Designing a minibinder against a DUF304 domain-containing protein

The residue that stands out at this site on the DUF304 domain-containing protein is an arginine in a loop, where several parts of the starting 63-residue minibinder meet. Every structure here, and every call on whether a mutation helps, hurts or does neither, is computed rather than measured.

Target sequence: MTLQEKAQSRLADDLVPGERVRYALIAFRPGGVRNTMIAGAAGIAGVAGAAGMALAARRGKAEAPEAPIAIPGRIILTLTTHRLATFTVGGIIRAAPGKLLHSWTLDQLAWVADPVLVPGVAQALRCSIGVTGTGVLGFEFPRLQVQEGRTMIARLARELRELGEDPAS

Starting binder: GILRRLERTLANPRLSNDEIREAFKRAFQYLRRNGESFTEFFQIAIMIMGDIDDDFLEFLFRR

Backbone model:
Amino acid sequence: MTLQEKAQSRLADDLVPGERVRYALIAFRPGGVRNTMIAGAAGIAGVAGAAGMALAARRGKAEAPEAPIAIPGRIILTLTTHRLATFTVGGIIRAAPGKLLHSWTLDQLAWVADPVLVPGVAQALRCSIGVTGTGVLGFEFPRLQVQEGRTMIARLARELRELGEDPAS
Amino acid sequence: GILRRLERTLANPRLSNDEIREAFKRAFQYLRRNGESFTEFFQIAIMIMGDIDDDFLEFLFRR
Repeated sequence: MTLQEKAQSRLADDLVPGERVRYALIAFRPGGVRNTMIAGAAGIAGVAGAAGMALAARRGKAEAPEAPIAIPGRIILTLTTHRLATFTVGGIIRAAPGKLLHSWTLDQLAWVADPVLVPGVAQALRCSIGVTGTGVLGFEFPRLQVQEGRTMIARLARELRELGEDPAS
Repeated sequence: GILRRLERTLANPRLSNDEIREAFKRAFQYLRRNGESFTEFFQIAIMIMGDIDDDFLEFLFRR
């Protein structure tokens, strides 16, 4: 059973009719793992977040940086047709969705920054998403999931753009 | 040791996913042959892959 299928099952009672899970990927808290130490003295976990905030300021009025949203060292980041959700990572042998930490409908997401590859051994894909009235979700996709992570983020960015273009919604 | 060598190999940003998997297999075989701990090996693997799945484990044990 794939991680996507596990997330679909785990969310079954919370999903609205017609809602489907599109992606479910492992992501790491930025700067909380050995790769920051391997990549050198300058822990730049906030660099992707800073780039995201600069991009968001260009889209809207500039304001003070929003607070980071707390996550554990690893999460399962899930994008459905209707929402973005995060889970703790459970399972004994293989990863499975644990406790639901966050659930935001797409209209609660203000922006998504262009992803940035972090140099070093991990070479993770650093990402950030602005959540209206809450803060910034910062995370990194592991090296071997970078391509699928880019696809997920590109899909989210498109869906957010389309929501902004539909005044009747 | 072998894990520092693995990390140095992985620092090459031009490695394909297959080359990364082979680098892990070489390190795994060394640790297995020499009876050394796999703890740090799997920590590195989780960092690079996100999780350890059955396909990867099967690949490591294949001759």

That arginine is target R143. Binder I48 forms backbone-to-backbone hydrogen bonds with it and with target L144, while binder I20 rests against both. Further along, binder D51 hydrogen-bonds to the backbone of target A95, and binder D54 forms a salt bridge with target R94. Each variant is built on the best design so far, the working design. Below, residues belong to the binder unless marked as the target's.

1. The first variant changes E to M at position 7 in helix 1 and Q to Y at position 43 in helix 3. E7 only grazes target V121, and Q43 has no lasting contact. Relative to the starting design, the pair is predicted to favor complex formation, and both mutations are kept. M7 now packs against target V121, M47 picks up target V33, and Y43 finds no steady partner. Methionine plausibly suits a valine neighbor better than a carboxylate does, though neither mutation is tested alone.

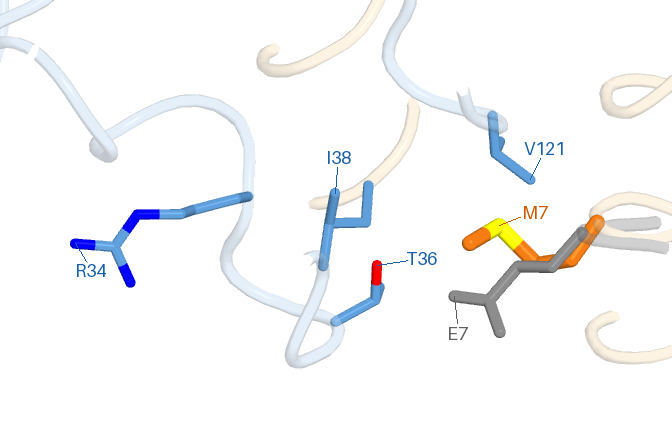
E to M at position 7, with the old side chain gray, the new one orange, and target R34, T36, I38 and V121 blue. The close-ups each come from a single predicted structure, whose polar contacts are dashed; only those that persist from model to model count as bonds in the text.

2. Next come Y to E at position 43 and M to P at position 47, both in helix 3. Y43 has no regular partner, and M47 rests on target V33. The calculations indicate that the pair is about neutral toward complex formation, so the working design stays. E43 meets target G40, P47 meets target V33, T36 and M37, and I48 adds target M37, but M7 leaves target V121. The gains and losses may simply cancel.

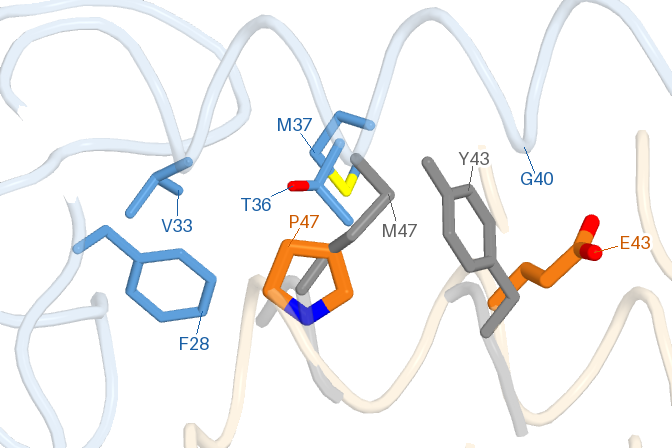
M to P at position 47 and Y to E at position 43 near target V33, T36, M37 and G40, with the old binder overlaid on the new pose.

3. This variant has P to Q at loop position 13 and I to L at position 48 in helix 3. P13 brushes target Q123 and R143, while I48, besides its backbone bonds, packs against target V121 and R143. According to the prediction, it binds far worse than the working design. Q13 gains a hydrogen bond to target Q123, but L48 loses target V121 and the backbone bond to target R143. Isoleucine's branching may help seat this stretch of backbone.

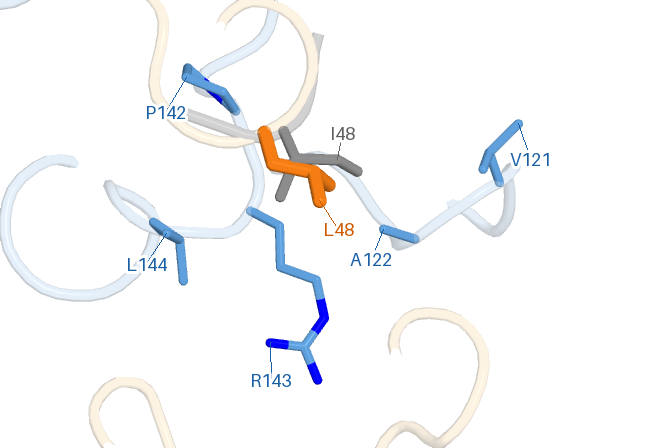
I to L at position 48, with target V121, A122, R143 and L144.

4. Here N to D at position 17 in helix 2 joins I to E at loop position 52. N17 lies against target L144, and I52 both packs and pairs backbones with target I93. Next to the working design, the variant is expected to bind far worse. No reliable bound structure emerges, so there are no new contacts to read. Putting a charge against the target's isoleucine is one possible cost.

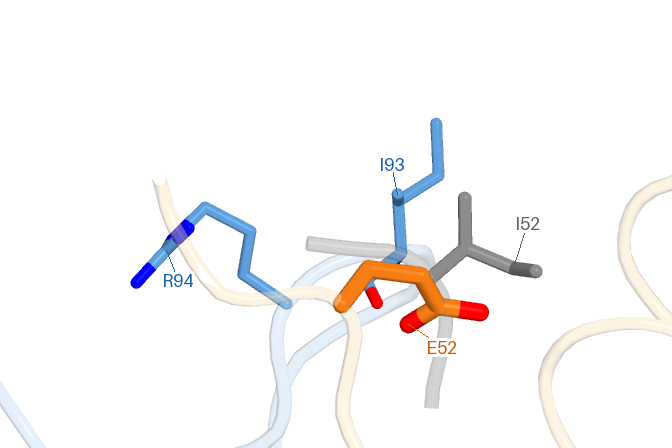
I to E at position 52, with target I93 and R94.

5. N to D at position 17 now comes with Y to E at position 43. Again, N17 touches target L144 and Y43 touches nothing steadily. The prediction is that these make the binder better at holding the target, and both are carried forward. Neither position changes partners, so the contacts do not explain the gain. Since D17 is tolerated here, E52 looks like the main problem in variant 4.

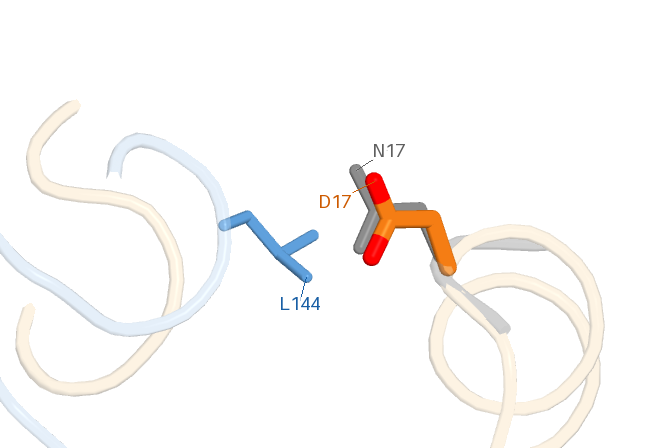
N to D at position 17, beside target L144.

6. The mutations are R to W at position 21 in helix 2 and D to L at loop position 51. R21 has no stable contact, whereas D51 sits against target R94 and A95 and hydrogen-bonds to their backbone. When the pair enters the working design, predicted binding is greatly weakened. W21 only skims target L144, L51 turns to target I26, and I48 trades target V121 for A122. Leucine's side chain cannot accept hydrogen bonds, which probably contributes.

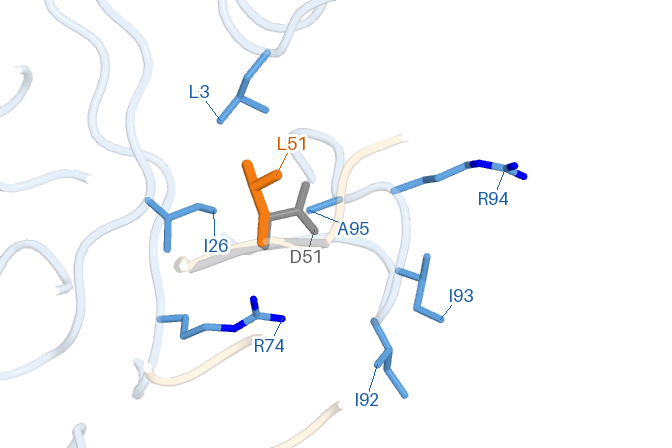
D to L at position 51, with target I26, R74, R94 and A95.

7. P to Q at position 13 is paired with M to F at position 47. P13 lightly touches target Q123 and R143, and M47 contacts target V33. Relative to the working design, the pair seems in the model to disfavor complex formation. Q13 packs against target Q123, and F47 shifts to target F28. Both residues find partners, so the contacts offer no clear reason for the decline.

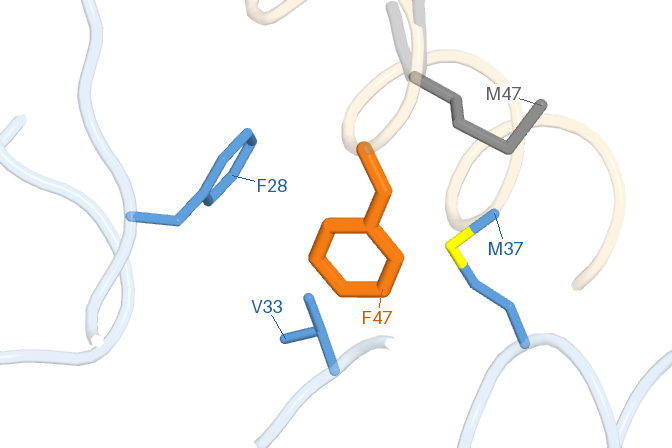
M to F at position 47, with target F28, V33 and M37.

8. This variant makes L to I at loop position 15 and L to A at position 57 in helix 4. L15 grazes target R143, and L57 grazes target I93 and R94. The calculations indicate that the pair strongly disfavors complex formation. I15 gains a backbone hydrogen bond to target R143, but A57 has no steady contact, D51 lets go of target R94, and I48 loses target V121. One or both leucines may support the neighboring interface despite touching little themselves.

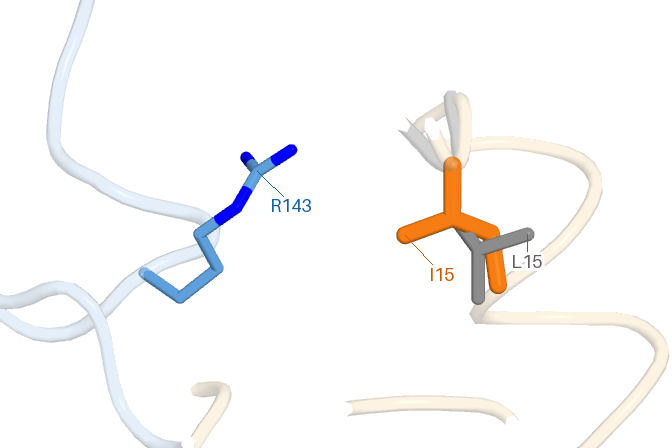
L to I at position 15, beside target R143.

9. Now take M to E at position 47 and I to L at position 52. M47 rests on target V33, while I52 packs against target I93 and pairs backbones with target R94. According to the prediction, this variant binds far worse than the working design. E47 forms a salt bridge with target R34 and L52 keeps target I93, but positions 51 and 52 both lose their hydrogen bonds to target R94. The new ion pair apparently cannot make up for a loosened loop.

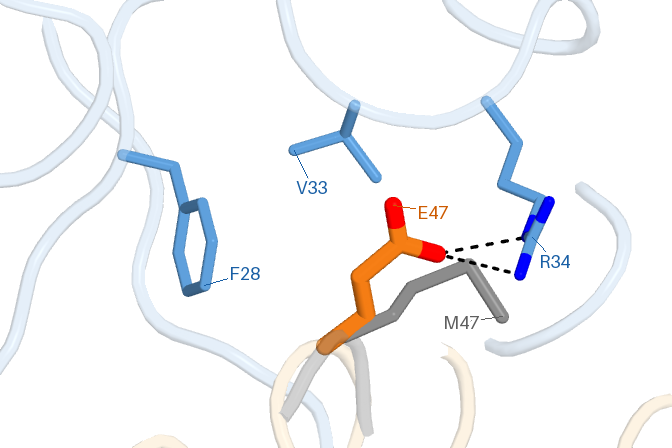
M to E at position 47, with target F28, V33 and R34.

10. The mutations here are F to I at position 42 in helix 3 and E to D at position 58 in helix 4. Neither old residue contacts the target consistently. Next to the working design, the variant is predicted to bind better, and both mutations are kept. I42 just reaches target I92 and I93, D58 has no steady partner, and L57 now settles against target R94. The benefit may be indirect, through a small shift in helix packing.

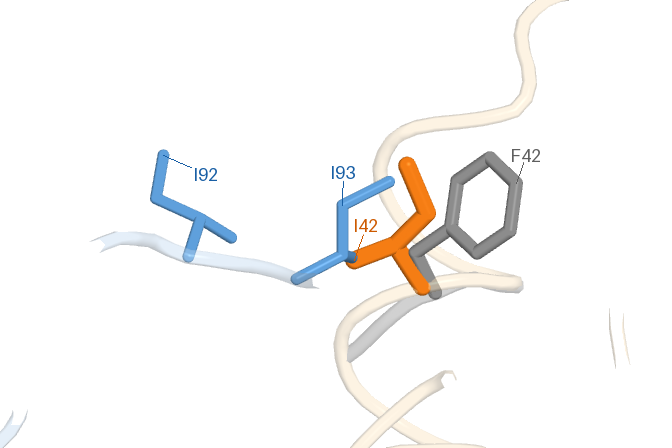
F to I at position 42, with target I92 and I93.

11. This variant combines P to T at position 13 with I to W at position 20 in helix 2. P13 skims target Q123 and R143, and I20 packs against target R143 and L144. According to the prediction, the pair makes the binder much worse at holding the target. The model cannot place it with confidence. Tryptophan may be too bulky for the space isoleucine fills, though losing the proline could also matter.

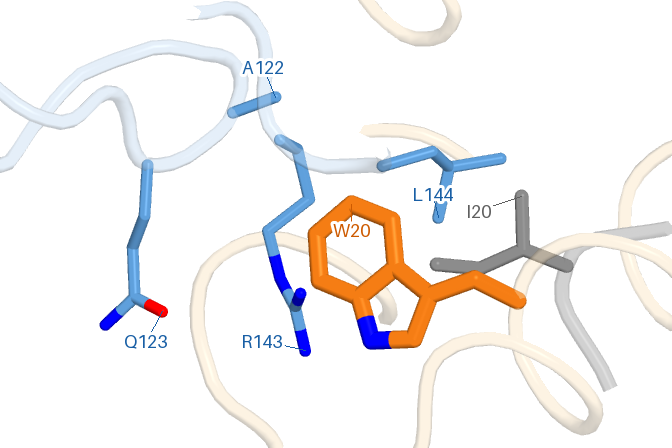
I to W at position 20, with target A122, Q123, R143 and L144.

12. L to K at position 10 in helix 1 comes with L to V at position 15. The backbone of L10 hydrogen-bonds to target R143, which L15 brushes. When these enter the working design, computed binding is sharply weakened, with no dependable pose. Lysine might be repelled by the target's arginine, or replacing two leucines might unsettle the binder's own packing.

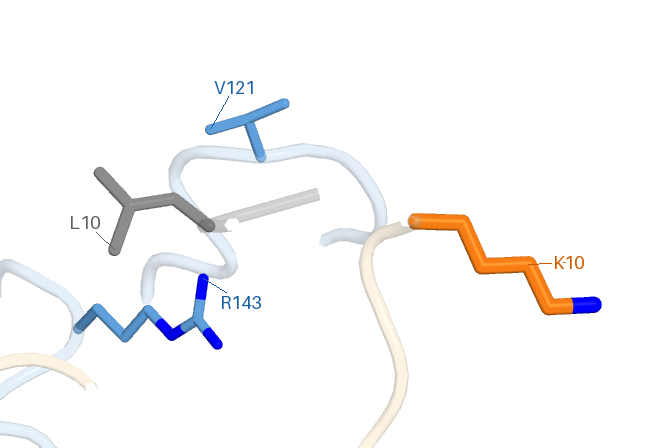
L to K at position 10 near target V121 and R143, with the variant overlaid on the earlier design's pose.

13. Next are G to F at loop position 50 and L to D at position 57. The G50 backbone hydrogen-bonds to target R74, and L57 lies against target R94. Relative to the working design, the pair is predicted to strongly disfavor complex formation, and the bound arrangement is uncertain. The turn may need glycine's small size and flexibility, and aspartate probably cannot replace leucine's nonpolar surface.

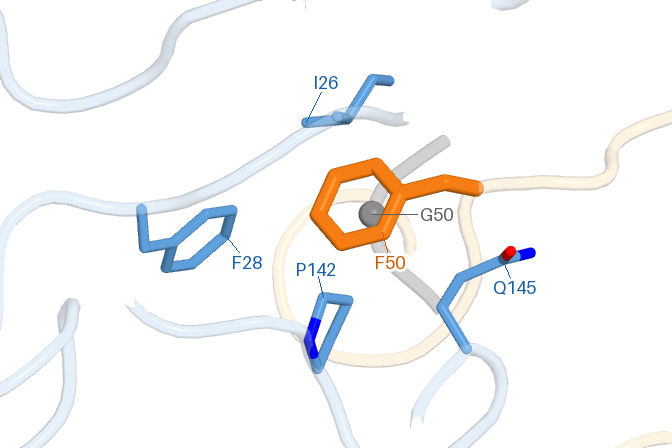
G to F at position 50, with target I26, F28, P142 and Q145.

14. This variant has I to R at position 48 and D to E at position 51. I48 engages target V121, R143 and L144, and D51 holds target R94 and A95. The calculations indicate that the pair heavily disfavors complex formation, and they give no trustworthy pose. Arginine would bring a positive charge beside target R143, and glutamate may be too long for aspartate's hydrogen bonds. Either could be responsible.

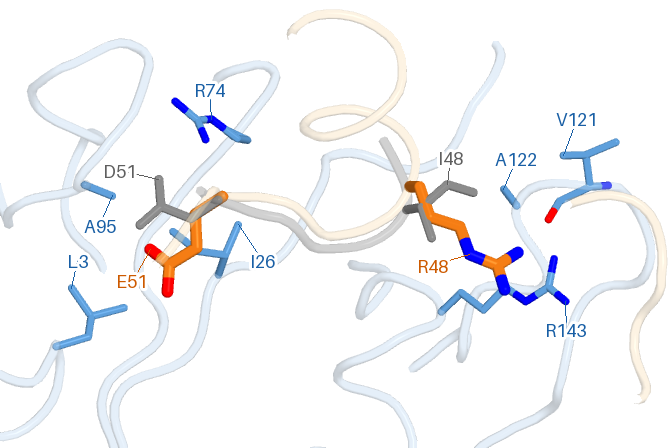
D to E at position 51 and I to R at position 48 near target R74, A95, V121 and R143, with the variant overlaid on the earlier design's pose.

15. N to L at loop position 12 is tried with I to W at position 20. N12 makes a backbone hydrogen bond to target R143, and I20 touches target R143 and L144. According to the prediction, the variant binds far worse than the working design, with no convincing placement. Both W20 variants fare alike, which points toward crowding there without isolating it.

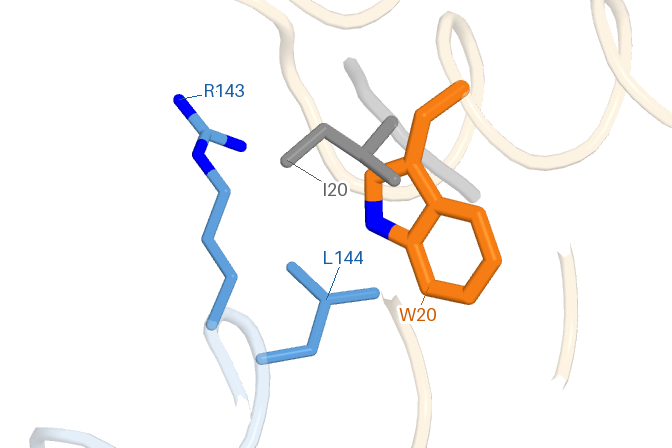
I to W at position 20, with target R143 and L144.

16. Here the mutations are N to H at position 12 and I to A at position 52. N12 bonds to target R143, while I52 contacts target I93 and the backbone of target R94. Next to the working design, the variant is expected to bind much worse. H12 hardly reaches target R143, A52 keeps only a backbone pairing, now with target I93, and D51 loses target R94. Alanine may be too small to hold the loop in register, though the lost bond at position 12 could count too.

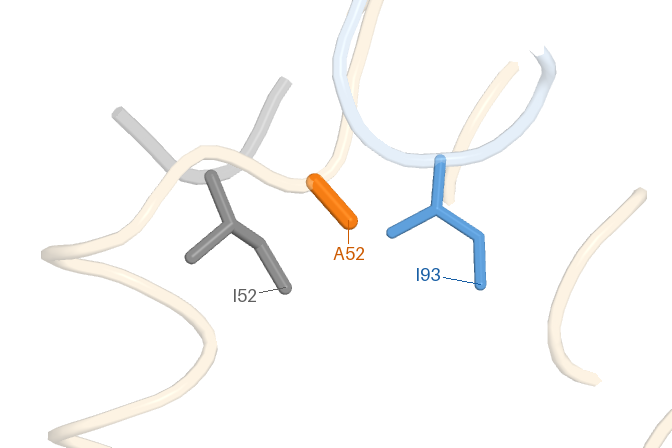
I to A at position 52, beside target I93.

17. Both mutations fall in helix 3: I to Q at position 46 and I to F at position 48. I46 nestles among target F28, R74 and I92, and I48 packs against target V121 and R143. The prediction is that they make the binder far worse at holding the target. Q46 swaps its packing for hydrogen bonds to the backbone of target I92 and I93. F48 keeps its backbone bonds but trades target V121 for M37 and A122, while target R143 leaves L10 and N12 for L15 and D17. The new polar contacts seem a poor exchange for the original fit.

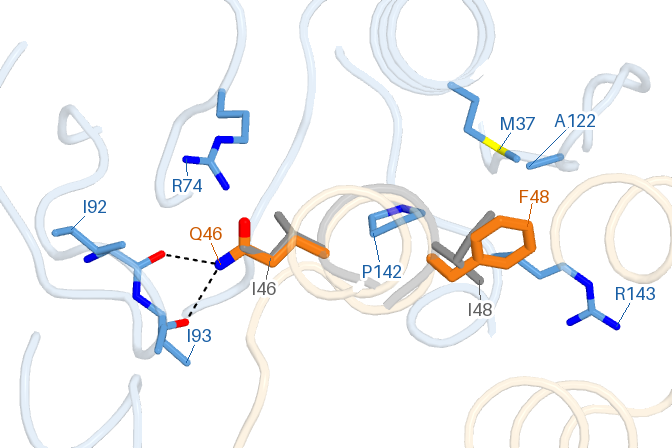
I to F at position 48 and I to Q at position 46 near target M37, I92, I93 and R143, with the old binder overlaid on the new pose.

18. This variant makes L to S at position 10 and I to V at position 52. L10 bonds through its backbone to target R143, and I52 engages target I93 and R94. When the pair enters the working design, modelled binding is greatly weakened, and no pose can be trusted. Both side chains shrink, so lost packing is a reasonable guess.

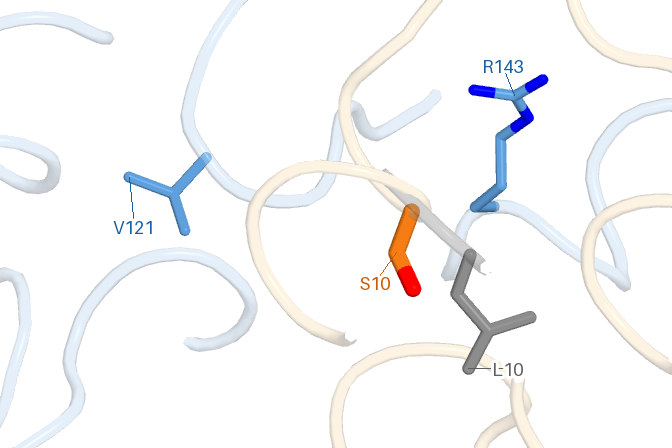
L to S at position 10, with target V121 and R143.

The best design overall is variant 10: GILRRLMRTLANPRLSDDEIREAFKRAFQYLRRNGESFTEFIEIAIMIMGDIDDDFLDFLFRR

It carries E to M at position 7, N to D at 17, F to I at 42, Q to E at 43 and E to D at 58. It is predicted to bind far better than the start, with a confidently modelled interface.

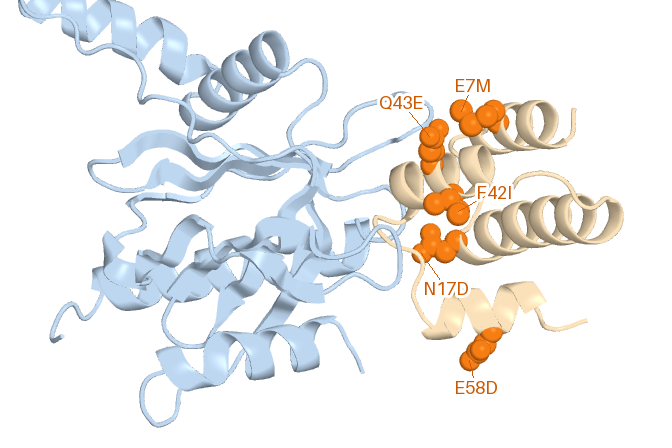
The final complex, with the target pale blue, the binder pale orange, and side chains that differ from the start as orange spheres.

For this target, the predictions favor a binder that grips two loops, relying heavily on backbone hydrogen bonds. At target R143 and L144, they favor isoleucine at positions 20 and 48, supported by the backbones of L10 and N12. At target I92 to A95 and nearby R74, they favor isoleucine at 46 and 52, glycine at 50, a short hydrogen-bond acceptor in D51, and leucine at 57. D54 supplies a salt bridge but is never varied.

The predicted gains come from the margins of this interface. Because the mutations come in pairs, individual blame is tentative, but the predictions argue against bulky aromatics at 20, 48 or 50, charges at 10, 48, 52 or 57, and even conservative swaps at 48, 51 or 52. They also disfavor gaining a new contact at the expense of the existing hydrogen bonds to either target loop.